The starting design was a 79-residue minibinder with three helices, modelled lying across a largely helical tetratricopeptide repeat-containing protein from Enterobacterales (possibly a single domain of it). All structures and binding outcomes here were computed, not measured.

Target: MLFILSIFSVSVAAGGYADKPTAQASELSKKYVMADESAKPSVLQDFDHLARDNPDNVNVIRSYTSILSSRGEYEKAISLLEPVNKARNNPSLLLQECMLKDRINDGDAACYKHVISLSERSGSENMDYLMALFFTDDGRFEAEMKKLAASNPSLSRDFVIFDQDKRQLLLSLYP

Starting binder: EDEDFFLLSAEELIPLLRYALRKARKGKLSPKEIRRTAFLLFQLFSQFRRQSSDGDDVEEVRKAFDAFLREVRRPLRRQ

The two are predicted to dock like this:
Amino acid sequence: MLFILSIFSVSVAAGGYADKPTAQASELSKKYVMADESAKPSVLQDFDHLARDNPDNVNVIRSYTSILSSRGEYEKAISLLEPVNKARNNPSLLLQECMLKDRINDGDAACYKHVISLSERSGSENMDYLMALFFTDDGRFEAEMKKLAASNPSLSRDFVIFDQDKRQLLLSLYP
Amino acid sequence: EDEDFFLLSAEELIPLLRYALRKARKGKLSPKEIRRTAFLLFQLFSQFRRQSSDGDDVEEVRKAFDAFLREVRRPLRRQ
Repeated sequence: MLFILSIFSVSVAAGGYADKPTAQASELSKKYVMADESAKPSVLQDFDHLARDNPDNVNVIRSYTSILSSRGEYEKAISLLEPVNKARNNPSLLLQECMLKDRINDGDAACYKHVISLSERSGSENMDYLMALFFTDDGRFEAEMKKLAASNPSLSRDFVIFDQDKRQLLLSLYP
Repeated sequence: EDEDFFLLSAEELIPLLRYALRKARKGKLSPKEIRRTAFLLFQLFSQFRRQSSDGDDVEEVRKAFDAFLREVRRPLRRQ
């Protein structure tokens, strides 16, 4: 009886624990943040095993590549992202790939334009959409930023990131 | 066509943000660790914000994230 309530609570409360590998990625992400530097290599090894066992799980790959990119392991992060983004239409995950490629001087405007297209088709005209417009010097950027500020006033505080030029913003995300 | 999304709840994310803030205040994070941590926490907050429907939870997480950013920007600007 109580185990059923616990299972439902996990599924509902987390909003994304649809499977065991996703729950494991959540735990490893928390563990990584809290670990001392001496313990982080062991957590990374566990995450690497999880990613190798689940190479098409969006949640595992997003979590692991976020950690990898925060450590400057950009090429490894890109190699894990490309297959998932080829199979799926997640504008947020694709934006991560675009920016990482851009960081290592292998950027492509077509990548960001794909994010724009996916965002417009799904109605996800959010912060990631603005990022893609920004990186392509798209003439819609100012108008879309104002539209987002009007519909989501709390997001306007986050727009200060665009006060940097494109290269500075990119380096602030991937030093 | 449906995509799985990863979300840490507010109850999971706020303690991580506060833990990172405490380490930063104690001087336990090198400049390299600060950048790594800030980027990772920004990604986690961005994912949470996109998937959460509770505006009060989003604001509570944002306050914790902003407190961390204010603290780490001070060490990055110490001249």

The binder's opening loop lay near target S26 and N59, while its first helix met target K30, V33 and M34. Its second helix ran past target S66 and S70 toward D128 and D158, and its third paired charges with target R157 and D158. Each step was compared with the reference, the best design up to that point.

## Step 1

L16A+E33I+F39Y+E59D decreased predicted affinity. Shortening L16 in the first helix kept contact with target V33 but lost K30 and M34. Y39 left target S69 and S70 to hydrogen-bond with the backbone of L171 and S172. D59 lost the salt bridge to target R157, while I33 removed a like-charge pairing with target E37. The lost packing and bridge may have outweighed the gains.

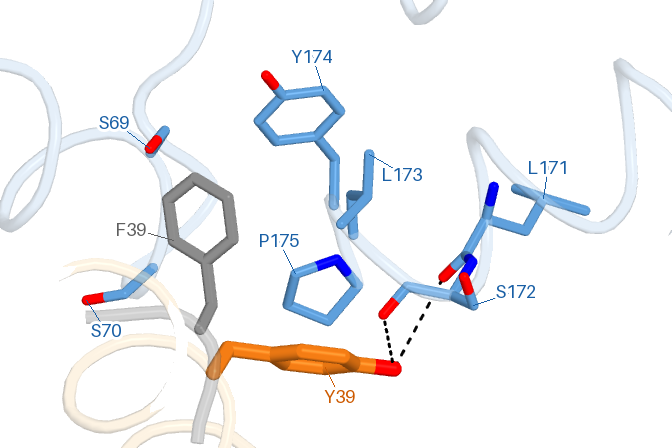
F39Y near target S70, L171, S172 and L173, with the old side chain gray, the new one orange and target residues blue. Each close-up shows one of several predicted models, with close polar atoms joined by dashes; the text follows the consensus of the predictions, so the two can differ.

## Step 2

F5A+L40E+Q43Y+Q47E left predicted affinity about unchanged. In the second helix, E40 traded leucine's packing on target S66 and I67 for a hydrogen bond to Y32 and a salt bridge to target K40. Y43 settled against target S66, S69 and S70, and E47 paired with target R62. The pose shifted and the loop's backbone bonds to target N59 faded, perhaps offsetting these gains.

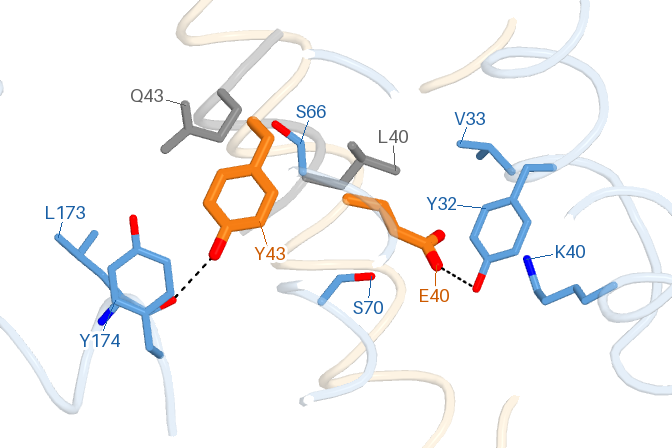
L40E and Q43Y beside target Y32, K40, S66 and S70.

## Step 3

F5Q+Q47D was predicted to boost binding and became the reference. In the loop, F5 had rested on target N90. Q5, whose amide can make bonds that a phenyl ring cannot, hydrogen-bonded to the backbone of target G16 and A18 and kept the backbone link to N59. D47 turned simple contact with target R62 into a salt bridge. The pose also shifted, bringing binder D4 to that arginine, so neither edit could be credited alone.

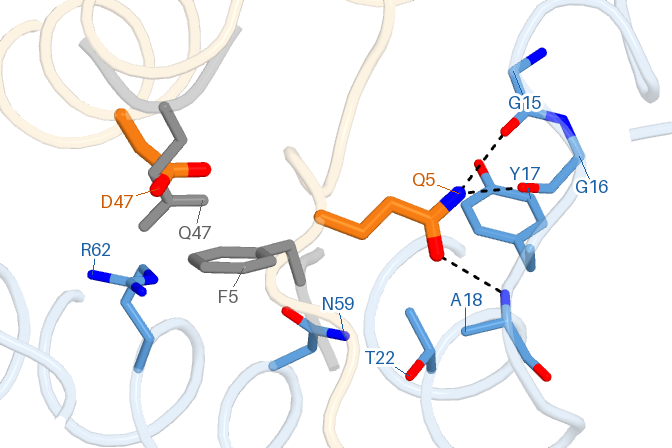
F5Q and Q47D with target G16, A18, N59 and R62.

## Step 4

D2N+E11D+L16A+K23F sharply decreased predicted affinity. N2 exchanged a salt bridge with target R88 for contacts at N57 and V58, and F23 lost lysine's bridge to target D36. A16 only grazed target V33 and M34, and position 11 had no steady partner before or after. Losing charge pairs and hydrophobic packing together probably explained the drop.

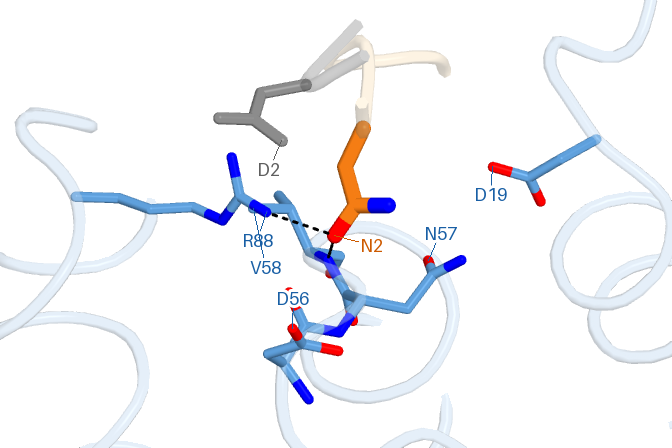
D2N near target N57, V58 and R88.

## Step 5

With E3Q+L7S+L16H+Q43M, the design was far less likely to bind, by the model. No reliable pose emerged, so the new contacts could not be read. Previously, L7 had lain against target A25, S26 and S63, L16 against K30, V33 and M34, and Q43 against S66, with E3 hardly involved. Making both leucines polar may have removed needed packing.

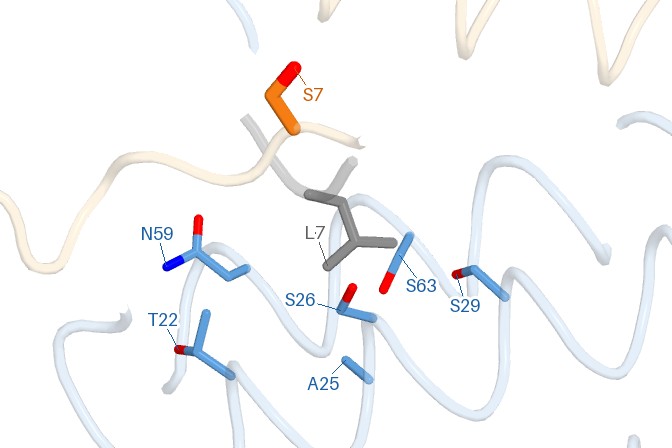
L7S with target A25, S26 and S63.

## Step 6

R36Q+F39S+D54N+D66E was expected to enhance affinity and was carried forward as the new reference. Q36 gave up a salt bridge with target E37 but no longer held a positive charge beside target R71. The small S39 kept contact with target S70 and P175 and hydrogen-bonded to the L173 backbone, while binder Q43 gained bonds to target S66 and S69. In the third helix, the longer E66 reached target R157, though it also neared the acidic D158. N54 stayed out of contact. Better polar matching was a plausible cause, but no edit was isolated.

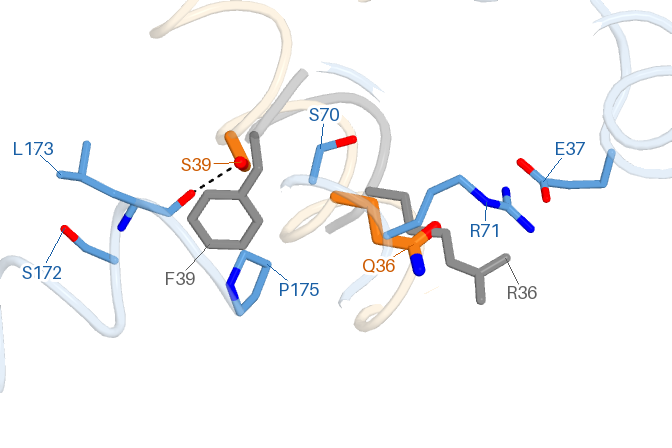
F39S and R36Q near target S70, R71, L173 and P175.

## Step 7

F6M+E12V+Y19E+E33Q was predicted to be harmless but brought no gain. V12 still touched target K30, without the salt bridge or the hydrogen bond to Y17. E19 stayed on target M34 but lost its bond to that backbone. Q33 relieved the charge conflict with target E37, and M6 hardly engaged. The lost polar bonds were apparently dispensable or compensated.

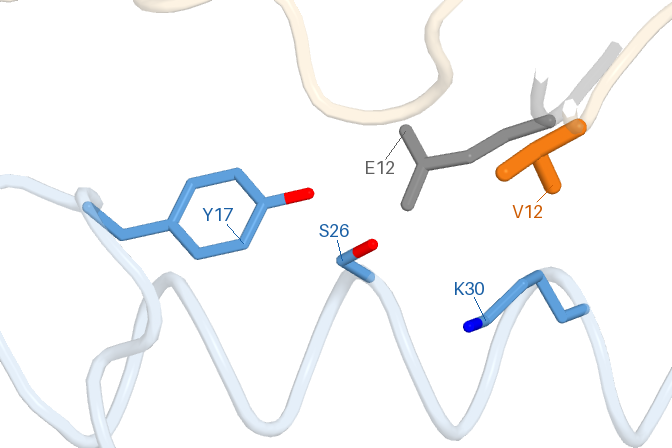
E12V beside target Y17 and K30.

## Step 8

Predicted affinity held roughly steady with F6A+R35Q+Q36M+L40A. A40 surrendered most of leucine's packing on target Y32, S66 and I67, although neighbouring binder L41 picked up target V33. Q35 and M36 remained on target P175 and R71 respectively, and A6 stayed peripheral. A well-packed leucine thus proved replaceable in this combination.

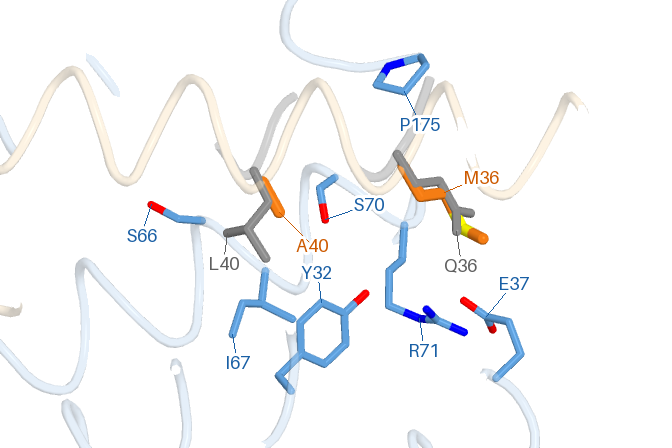
L40A and Q36M near target Y32, S66, I67 and R71.

## Step 9

F42M+D47N+R50L+E66I made little difference to predicted binding. M42 preserved hydrophobic contact with target L173. N47 lay against target R62, which D47 by now only brushed. L50 and I66 lost salt bridges to target D128 and R157, but each also removed a like-charge pairing, with target R62 and D158 respectively. These effects may have cancelled.

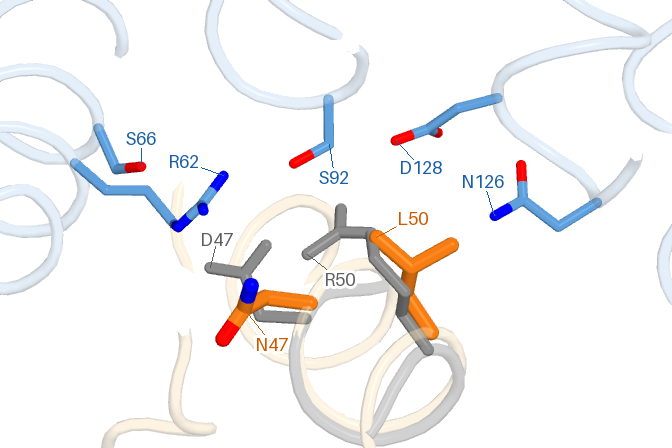
R50L and D47N with target R62, N126 and D128.

## Step 10

F6W+E12S+L16F+E33Q was expected to reduce affinity. W6 found new contacts at target S29, N59 and S63, F16 kept all of leucine's partners, and Q33 still touched target E37. S12, however, lost the bond to target Y17 and nearly all contact with K30, which valine had retained in step 7. That loss, or a poorer fit of the rigid ring at position 16, could have been responsible.

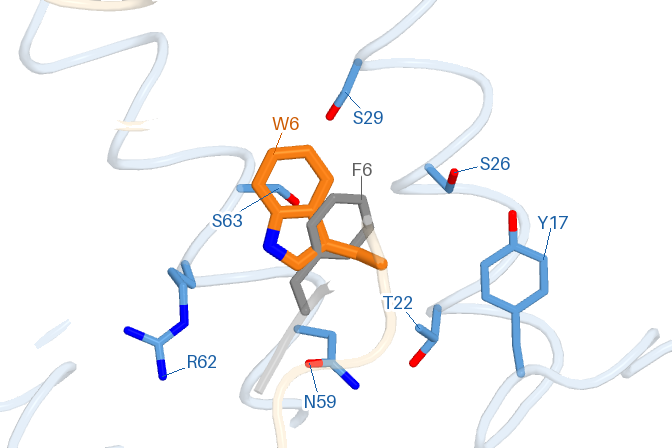
F6W among target S26, S29, N59 and S63.

## Step 11

E3D+G55Q left the design about as likely to bind, by the model. Neither position had held a steady contact before. D3 gained a backbone bond to target N59 but approached the like-charged D19, while Q55 hydrogen-bonded to target S154. These additions at the edges apparently counted for little overall.

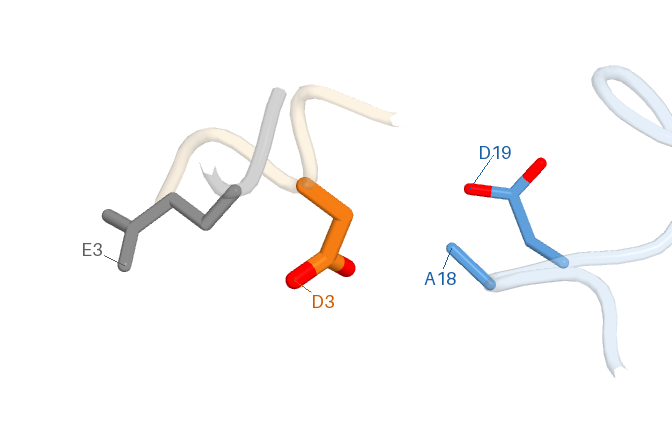
E3D beside target A18 and D19.

## Step 12

L16Q+Y19V+R35W+L40Y was predicted to diminish binding. The polar Q16 left target V33 and M34 for S29 and K30, and V19 lost tyrosine's bond to the M34 backbone. W35 stayed on target P175, while the bulkier Y40 added target V33 to leucine's contacts. The pose shifted, costing binder E12 its packing on target K30 and binder Q43 its bond to the target S66 backbone. The first helix may have been seated less well.

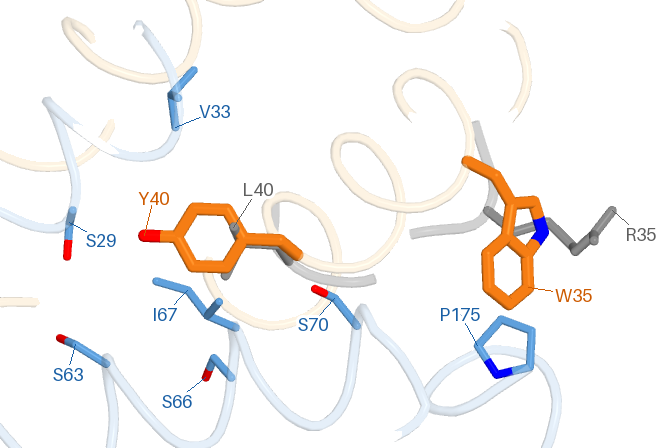
L40Y and R35W near target V33, S66, I67 and P175.

## Step 13

E1L+E12M+Q36N+L40V was predicted to be harmful. M12 lost glutamate's polar bonds and only skimmed target K30. The shorter N36 turned from target S70 and R71 to E37, and V40 swapped target S66 and I67 for V33 and S70. Position 1 remained unengaged. Since position 40 had tolerated alanine, the shifted pose or the weakened K30 contact seemed a likelier cause than lost bulk alone.

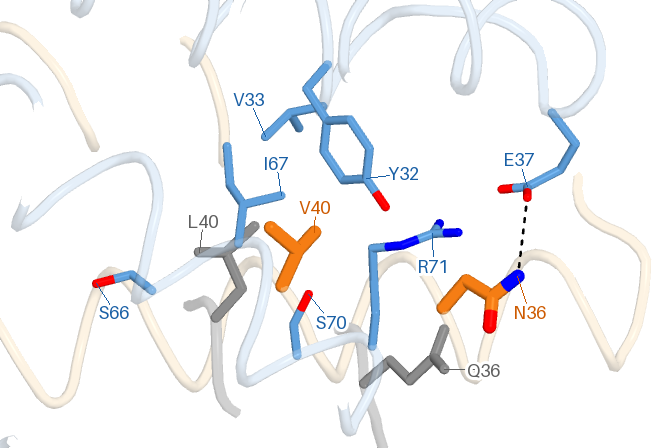
L40V and Q36N with target Y32, V33, E37 and S70.

## Step 14

Q5N+R35Y+F42M+E59R was predicted to be neutral. N5 lost the backbone bond to target N59, while Y35 and M42 maintained packing on target P175 and L173. Reversing the charge at binder position 59 removed only a faint contact with target R157, which may explain why it was tolerated.

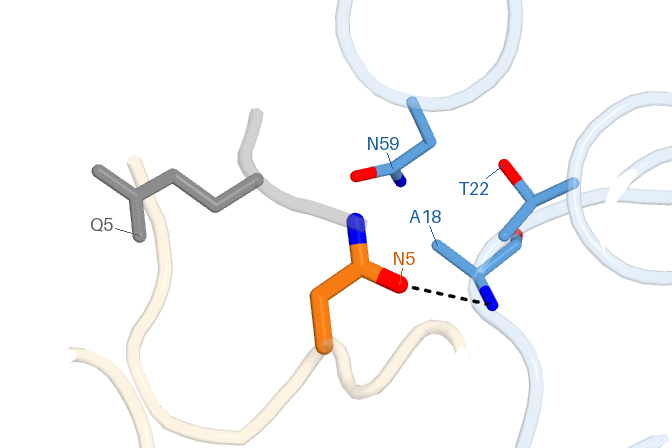
Q5N near target A18, T22 and N59, with the old binder laid onto the new pose.

## Step 15

Predicted affinity stayed about level with Y19H+E33Q+R49K+R50K. H19 reproduced tyrosine's packing and hydrogen bond at target M34, and Q33 stayed against target E37. The lysines kept the salt bridges to target D158 and D128, though K49 lost packing on M127 and L155. Preserving the main chemistry apparently sufficed.

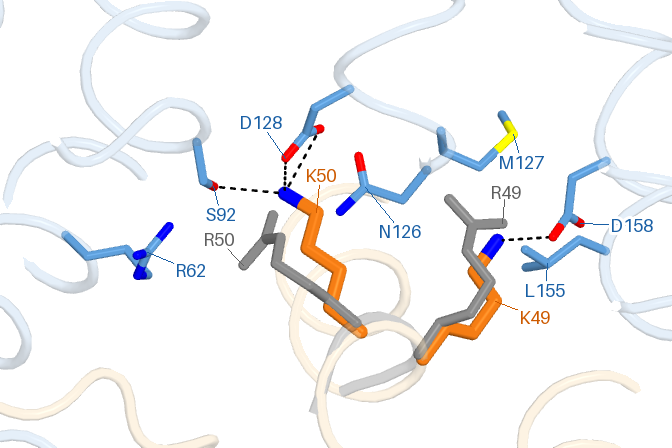
R50K and R49K facing target D128 and D158.

## Step 16

F6W+R50L was expected neither to enhance nor to reduce affinity. W6 only grazed target Y17 this time, and its tolerance here pointed toward E12S or L16F as the trouble in step 10. L50 again traded the salt bridge with target D128 for packing on N126 and D128, while removing a positive charge near target R62.

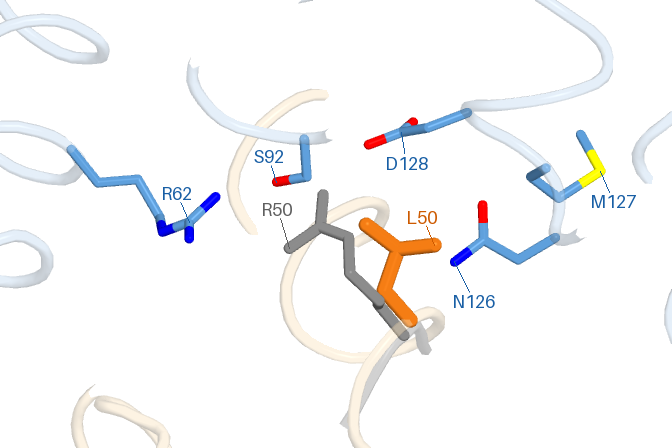
R50L with target R62, N126 and D128.

## The resulting design

The best design was the reference from step 6, carrying F5Q+R36Q+F39S+Q47D+D54N+D66E. Its predicted affinity was far above that of the start, and its interface was modelled with confidence.

Final binder: EDEDQFLLSAEELIPLLRYALRKARKGKLSPKEIRQTASLLFQLFSDFRRQSSNGDDVEEVRKAFEAFLREVRRPLRRQ

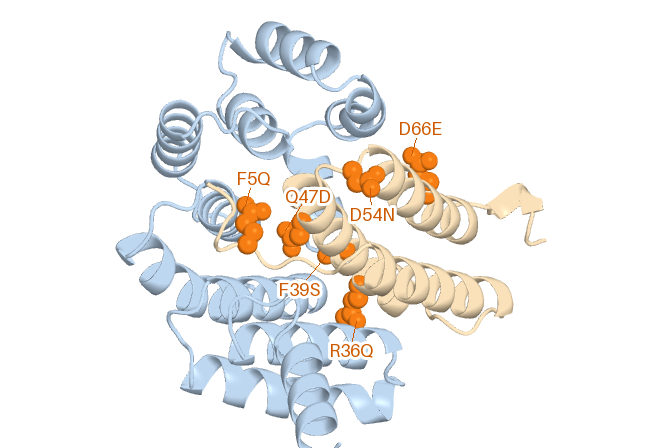
The whole final complex, with the target pale blue, the binder pale orange and side chains that differ from the start as orange spheres.

## What the target wanted

The predictions favored leucine at binder position 16, against target K30, V33 and M34. Every set that replaced it, with alanine, histidine, phenylalanine or glutamine, fared worse, although it was never changed alone. Position 12 appeared to need a side chain that stayed on target K30, as glutamate and valine did and serine and methionine barely did.

Along the second helix, the predictions favored uncharged polar residues: Q36 beside target R71, a small S39 bonding to the target L173 backbone, and Q43 bonding to target S66, S69 and Q96. Hydrophobic L40 and F42 covered target Y32 and L173, with some room for substitution. Farther along, binder R49 and R62 supplied positive charge for target D158, and binder E66 supplied negative charge for target R157. Binder Q5 and D47 arrived together in a favorable step, but both later tolerated asparagine.

Positions 6, 35 and 50 accepted varied side chains. The changes to avoid, by these predictions, were those that thinned the first helix's packing or removed several salt bridges along with it. Extra contacts at the edges did not by themselves raise predicted affinity.